# Walking a nanobody through swaps against an HTH iclR-type domain

The target was the HTH iclR-type domain-containing protein of Enterocloster clostridioformis.

Target sequence: MERESQYTISSVKTALKVLKLFDSAHKSMTLTENTERADMRKGTMVRVLTTQEEEGFVRYDEISKRYSLGMSIYVLSSNAFQFISVVEAAGLTPAILYLGIWTVFWSSRRRLRRSDCQGH

Starting nanobody, numbered sequentially rather than by an antibody scheme: EVQLVESGGGLVQAGDSLRLSCTASGRNFYRQPHAWFRQAPGKEREFVSVIVVKPDFTDYADSVRGRFSISADSAKNTVYLQMNSLKPEDTAVYYCAVETRPSDGPDFTESTFDHWGQGTQVTVSS

Predicted structure:
Amino acid sequence: MERESQYTISSVKTALKVLKLFDSAHKSMTLTENTERADMRKGTMVRVLTTQEEEGFVRYDEISKRYSLGMSIYVLSSNAFQFISVVEAAGLTPAILYLGIWTVFWSSRRRLRRSDCQGH
Amino acid sequence: EVQLVESGGGLVQAGDSLRLSCTASGRNFYRQPHAWFRQAPGKEREFVSVIVVKPDFTDYADSVRGRFSISADSAKNTVYLQMNSLKPEDTAVYYCAVETRPSDGPDFTESTFDHWGQGTQVTVSS
């Protein structure tokens, strides 16, 4: 039975699935933990994680033997949040946006930056 | 470009131990999968064990799991196969191999390895 689309590239879907395993409860994982959570063959996991590390999407700590999300994820996420924030700001009236930025600036700069970064 | 030199084979008795070595000449030893395969007379070559130093991965064929141990010394570009509790069925030519080209196969099979050593004979008498 087809999973989703006849145009799906299995190895690409696998690599993306592995990246999505890293969440707030699993910020770093060993090769074995990744393999078990993905229900994949060990050879596949080694190749996927090696490729992702070479591209900067995961990083490998030689001491702990654990993988975590890498800098490429941060850069891509930051670019996406900047675009979303600009679009949302452009949708507000200038007066409301102007007054809102001033108010938030004086009360909590950390809260404004946090809202932009979270993009939930 | 990668050359592999095996050593350590020989004649031993059942129950004995033997350690094989394989020295690689390549520069990317640390990230490349290195494996041992073996071929008994009249049989197809079969997977024995694989190691990747980064990410510190090893695996074994079921027939040798618990008896054989693979390790590496990255400073010497050398892979070792420690063979314990040897059986007459372990008699074979042992080959080391390295995978230098990218592969998207699900496992480490004979076809994914592109450079091979000359082989070293291991004979286990009863």

All structures and outcomes here were computed, and none was confirmed by experiment.

Trial 1. The starting nanobody served as the template for Ser103→Lys, in CDR3, where the serine lay against the target's Arg47 and shared a backbone hydrogen bond with it. The predicted call was worse, and the template stood. The variant could not be placed reliably on the target, possibly because lysine brought a positive charge close to that arginine.

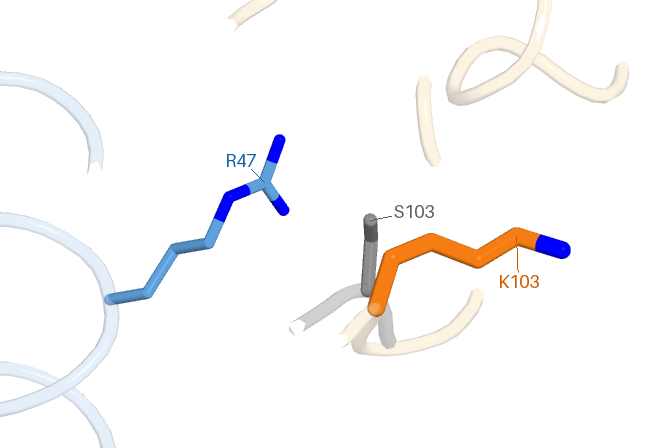
Ser103→Lys beside target Arg47, with the old side chain in gray, the new one in orange and the target in blue. In every panel, a dashed line is a polar contact in that particular model; the discussion ignores those that don't recur across predictions.

Trial 2. Pro55→Val changed a CDR2 proline that rested on target Val46, Tyr60 and Tyr67, with a backbone hydrogen bond to Tyr60. With this swap, the modelled complex seemed more tightly bound, and the variant became the template. Valine kept only the packing on Val46 and Tyr60, while binder Lys54 gained a backbone hydrogen bond to Tyr60 and binder Phe57 reached target Gly43. Salt bridges from binder Arg31 to target Glu53 and from Lys54 to target Glu62 were lost, as was the hydrogen bond of binder Ser103. Removing the rigid proline may have let the loop settle more favorably.

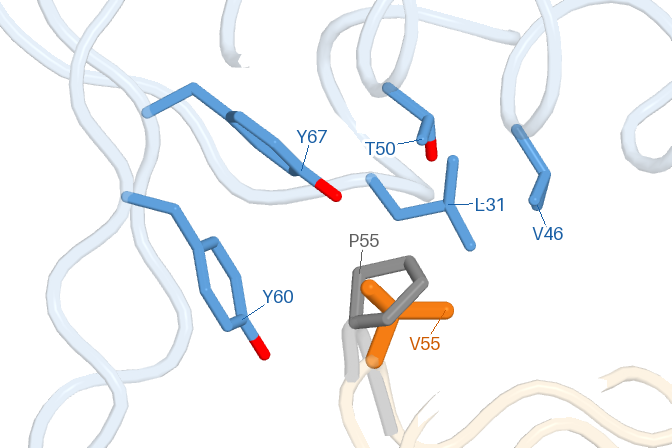
Pro55→Val among target Leu31, Val46, Thr50, Tyr60 and Tyr67.

Trial 3. Phe57→Gln replaced a CDR2 ring that lay across target Leu31, Lys42, Gly43 and Val46. Under this swap, predicted binding was far worse, so phenylalanine stayed. No dependable arrangement of the complex emerged. A polar amide was probably a poor substitute for a broad ring on this largely nonpolar patch.

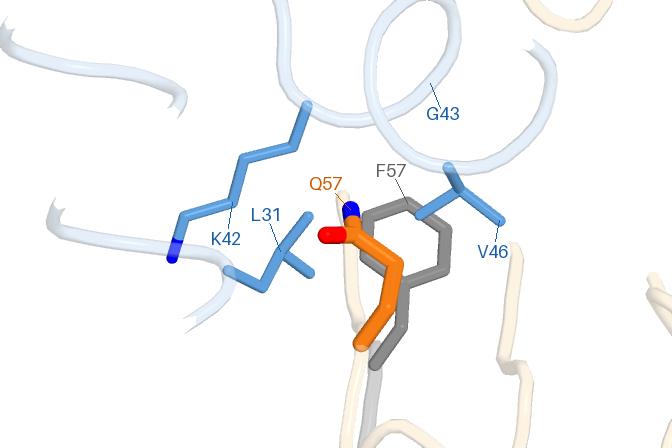
Phe57→Gln with target Leu31, Lys42, Gly43 and Val46.

Trial 4. Lys54→Arg altered a CDR2 lysine that formed a salt bridge with target Glu53, leaned on Tyr60 and had backbone hydrogen bonds to Tyr60 and Lys65. The variant's expected affinity was higher than the template's, and it was carried forward. Arginine gave up the Lys65 bond, kept the other contacts, and added packing and a salt bridge with target Glu62. Its wide, flat charged group likely spanned the glutamates better than lysine's compact tip.

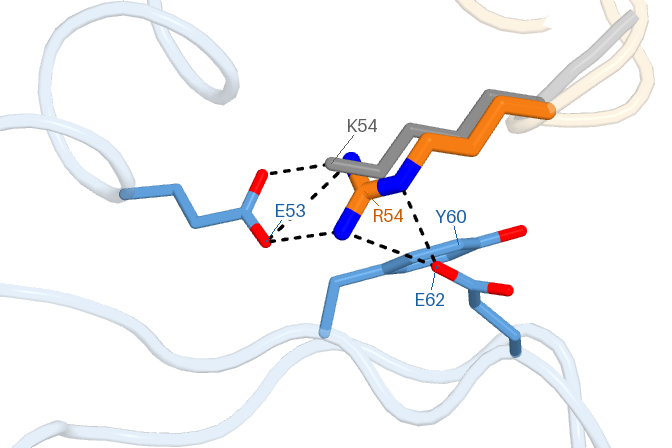
Lys54→Arg with target Glu53, Tyr60 and Glu62.

Trial 5. Arg54→Met exchanged that same arginine, which engaged target Glu53, Tyr60 and Glu62, for a long, neutral side chain. The computed call was far worse, and arginine was retained. The prediction gave no trustworthy placement, suggesting that length without positive charge was not enough between these glutamates.

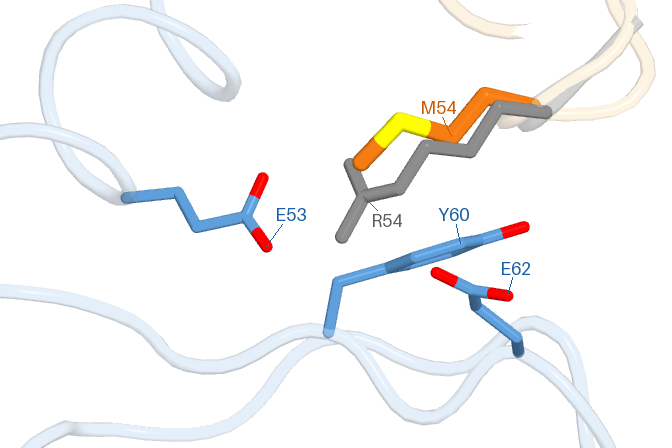
Arg54→Met, overlaid on the template's pose, with target Glu53, Tyr60 and Glu62.

Trial 6. Tyr30→Lys/Arg54→Phe changed the bridging arginine together with a CDR1 tyrosine that touched and hydrogen-bonded to target Glu62. With these swaps, the modelled complex seemed much more loosely bound, and both were dropped. Lys30 formed a salt bridge with Glu62, and binder Arg31 regained its bridge to target Glu53. Phe54 only rested against target Tyr60 and Glu62, and binder Phe57 left target Gly43. The missing charge at position 54 was the likely cause, as with methionine, although this trial did not separate the swaps.

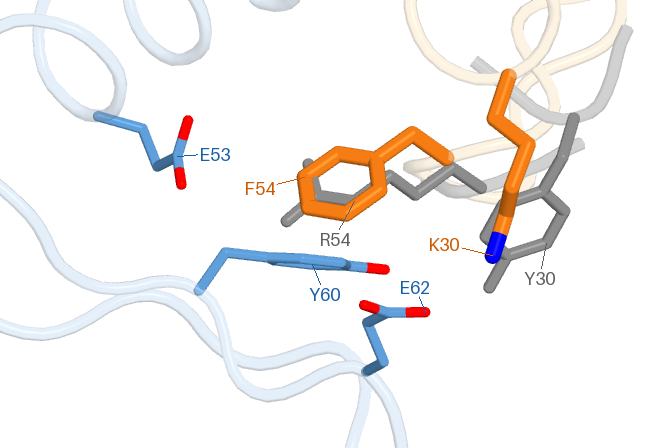
Tyr30→Lys/Arg54→Phe with target Glu53, Tyr60 and Glu62.

Trial 7. Pro106→Leu/Asp107→Glu altered neighbors in CDR3. The proline had backbone hydrogen bonding with target Thr44, while the aspartate had a salt bridge to target Arg41 and a backbone hydrogen bond to Arg47. Under these swaps, predicted binding was better, and the variant became the template. Leu106 nestled against target Ser11, Thr14 and Thr44. Glu107 kept the Arg47 bond and traded the salt bridge for a hydrogen bond to Thr44, while binder Gly105 lost its backbone bond to Arg47. Broader packing may have outweighed the losses, but neither swap could be credited alone.

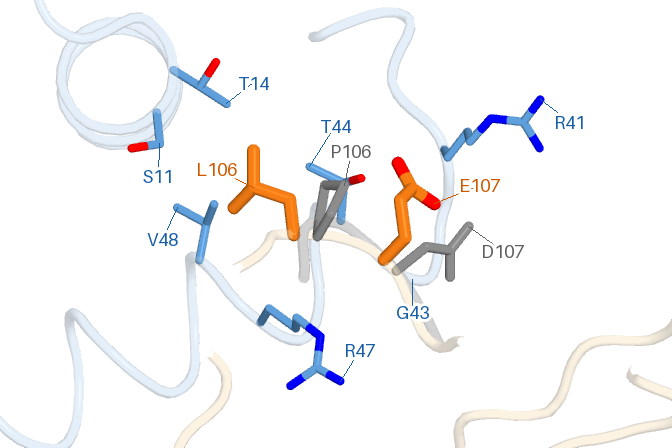
Pro106→Leu/Asp107→Glu with target residues including Ser11, Thr14, Arg41, Thr44 and Arg47.

Trial 8. Thr109→Val changed a CDR3 threonine that had no lasting contact with the target. Expected affinity was similar to that of the template, which was kept. Valine found no regular partner either, so replacing a hydroxyl with a methyl group presumably mattered little here.

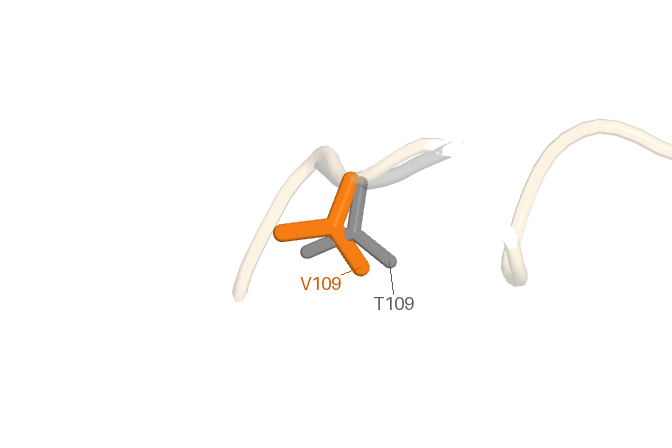
Thr109→Val, with no target residue near enough to draw.

Trial 9. Phe108→Glu replaced a CDR3 ring that sat against target Gly43 and Arg47. The predicted call was worse, and the swap was discarded. Glutamate made a salt bridge with Arg47, but the ring's packing disappeared, along with the hydrogen bonds from binder Glu107 to target Thr44 and Arg47. Charged groups must shed water to pair up, and this bridge apparently did not repay what was lost.

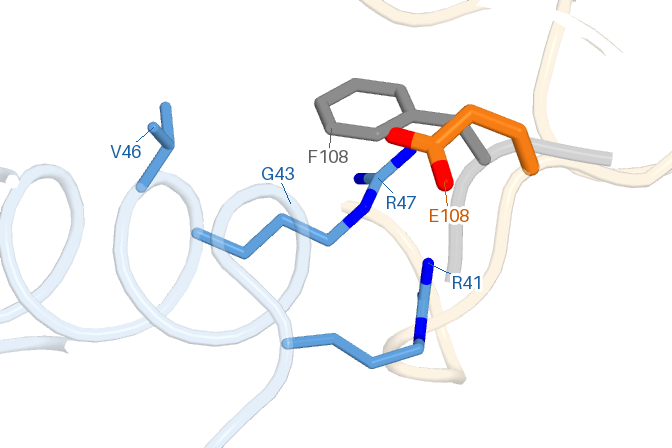
Phe108→Glu with target Arg41, Gly43, Val46 and Arg47.

Trial 10. Tyr30→Arg/Gly105→Ser changed the tyrosine bonded to target Glu62 and a CDR3 glycine that just grazed target Arg47. With this pair, the modelled complex seemed about as tightly bound, and the template stayed. Arg30 formed a salt bridge with Glu62, and backbone hydrogen bonds joined Ser105 to Arg47 and binder Leu106 to target Thr44. These gains may merely have offset the tyrosine's packing and hydrogen bond.

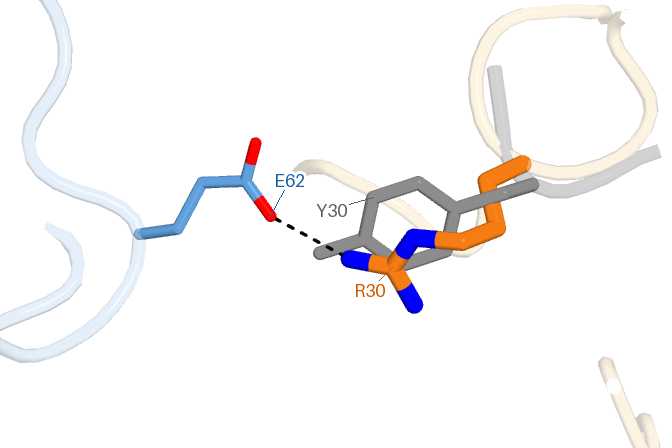
Tyr30→Arg beside target Glu62.

Trial 11. Thr112→Val altered a CDR3 threonine that only brushed target Arg47. Under this swap, predicted binding was essentially unaffected, and it was not adopted. Valine pressed against Arg47, binder Ser103 and Gly105 gained hydrogen bonds to that arginine, and binder Leu106 gained one to target Thr44. Binder Glu107 lost its Arg47 bond. The contacts alone did not explain why no benefit followed.

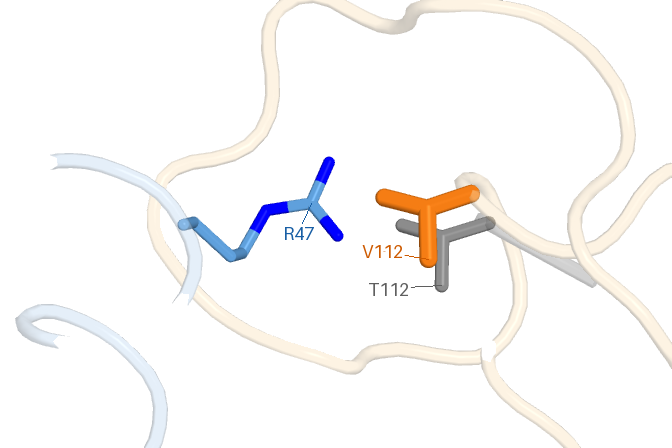
Thr112→Val beside target Arg47.

Trial 12. Tyr30→Arg/His34→Tyr combined swaps in CDR1, where the tyrosine met target Glu62 and the histidine had no consistent target partner. Computed affinity was similar to the template's, so neither was kept. Arg30 again paired with Glu62 but also sat near the positive charge of target Lys65, perhaps blunting the attraction. Tyr34 made no persistent contact.

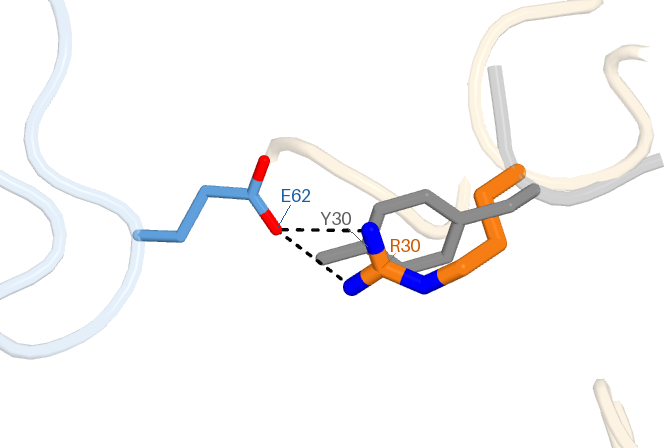
Tyr30→Arg with target Glu62.

Trial 13. Arg54→Leu/Glu99→Lys changed the arginine spanning target Glu53 and Glu62 and a CDR3 glutamate that formed a salt bridge with target Arg47. The predicted call was far worse, leaving the template in place. No reliable bound structure was obtained. Leucine could not pair with the glutamates and lysine would be expected to repel Arg47, so either or both may have been responsible.

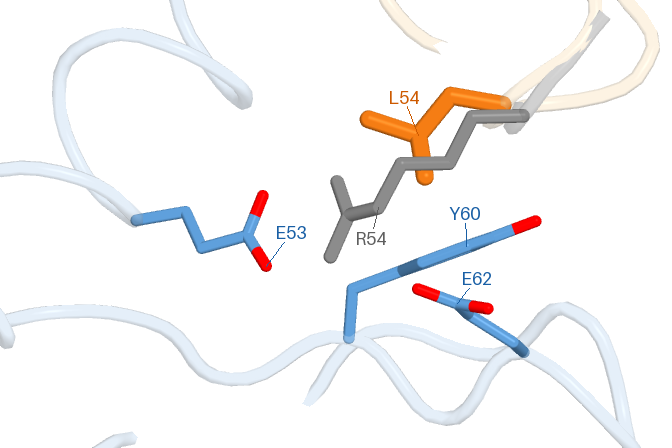
Arg54→Leu, overlaid on the template's pose, with target Glu53, Tyr60 and Glu62.

Trial 14. Ser111→Gly removed a CDR3 side chain that had no stable hold on the target. With this swap, the modelled complex seemed about as tightly bound, and serine remained. Glycine likewise made no sustained contact, and any added flexibility appeared to matter little.

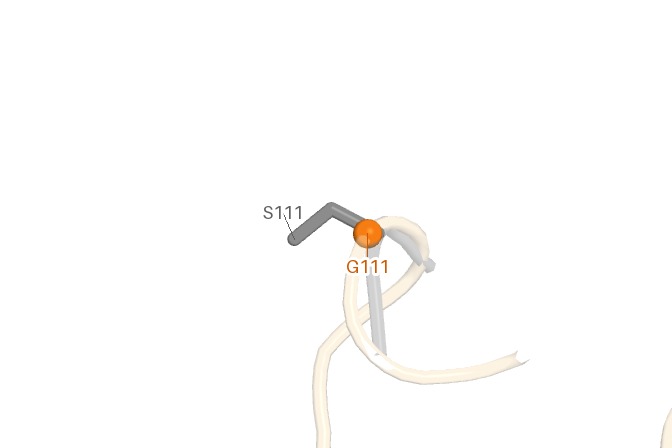
Ser111→Gly, with no target residue close enough to show.

Trial 15. Glu99→Asp/Gly105→Gln shortened the acid paired with target Arg47 and enlarged the glycine at that arginine's edge. Under these swaps, predicted binding was worse, and neither was carried forward. Asp99 kept the salt bridge, Gln105 and binder Ser103 gained hydrogen bonds to Arg47, and binder Glu107 lost its own. The contacts did not clearly explain the decline, though shorter reach or a more crowded loop could have contributed.

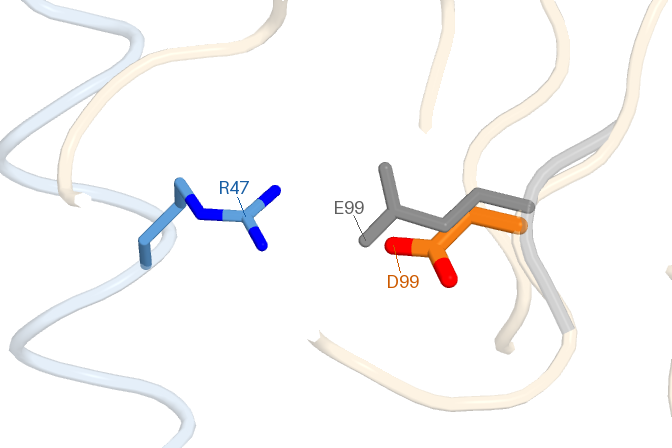
Glu99→Asp beside target Arg47.

The best design overall was the template from trial 7, carrying Lys54→Arg/Pro55→Val/Pro106→Leu/Asp107→Glu. It was predicted to bind far better than the starting nanobody, and its interface was modelled with confidence.

Final sequence: EVQLVESGGGLVQAGDSLRLSCTASGRNFYRQPHAWFRQAPGKEREFVSVIVVRVDFTDYADSVRGRFSISADSAKNTVYLQMNSLKPEDTAVYYCAVETRPSDGLEFTESTFDHWGQGTQVTVSS

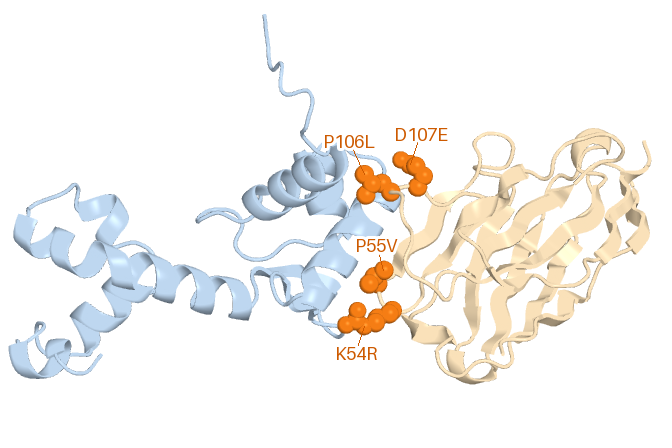
The final complex, with the target in pale blue, the binder in pale orange and side chains that differ from the start as orange spheres.

For this target, the predictions favored a positive charge at binder position 54, with arginine preferred to lysine between target Glu53 and Glu62. They also favored nonpolar cover: binder Val55 and Phe57 around target Val46, and binder Phe108 over target Gly43 and Arg47. In CDR3, Leu106 and Glu107 were favored as a pair around target Thr44, and Glu99 remained the salt-bridge partner of Arg47, though it was never varied alone.

The predictions argued against neutral residues at binder position 54, polar replacements for Phe57 or Phe108, and probably lysine near target Arg47. Arginine at binder position 30 and the swaps at 34, 109, 111 and 112 brought no evident gain. Extra salt bridges or hydrogen bonds did not by themselves improve predicted binding, particularly when they came at the expense of aromatic packing.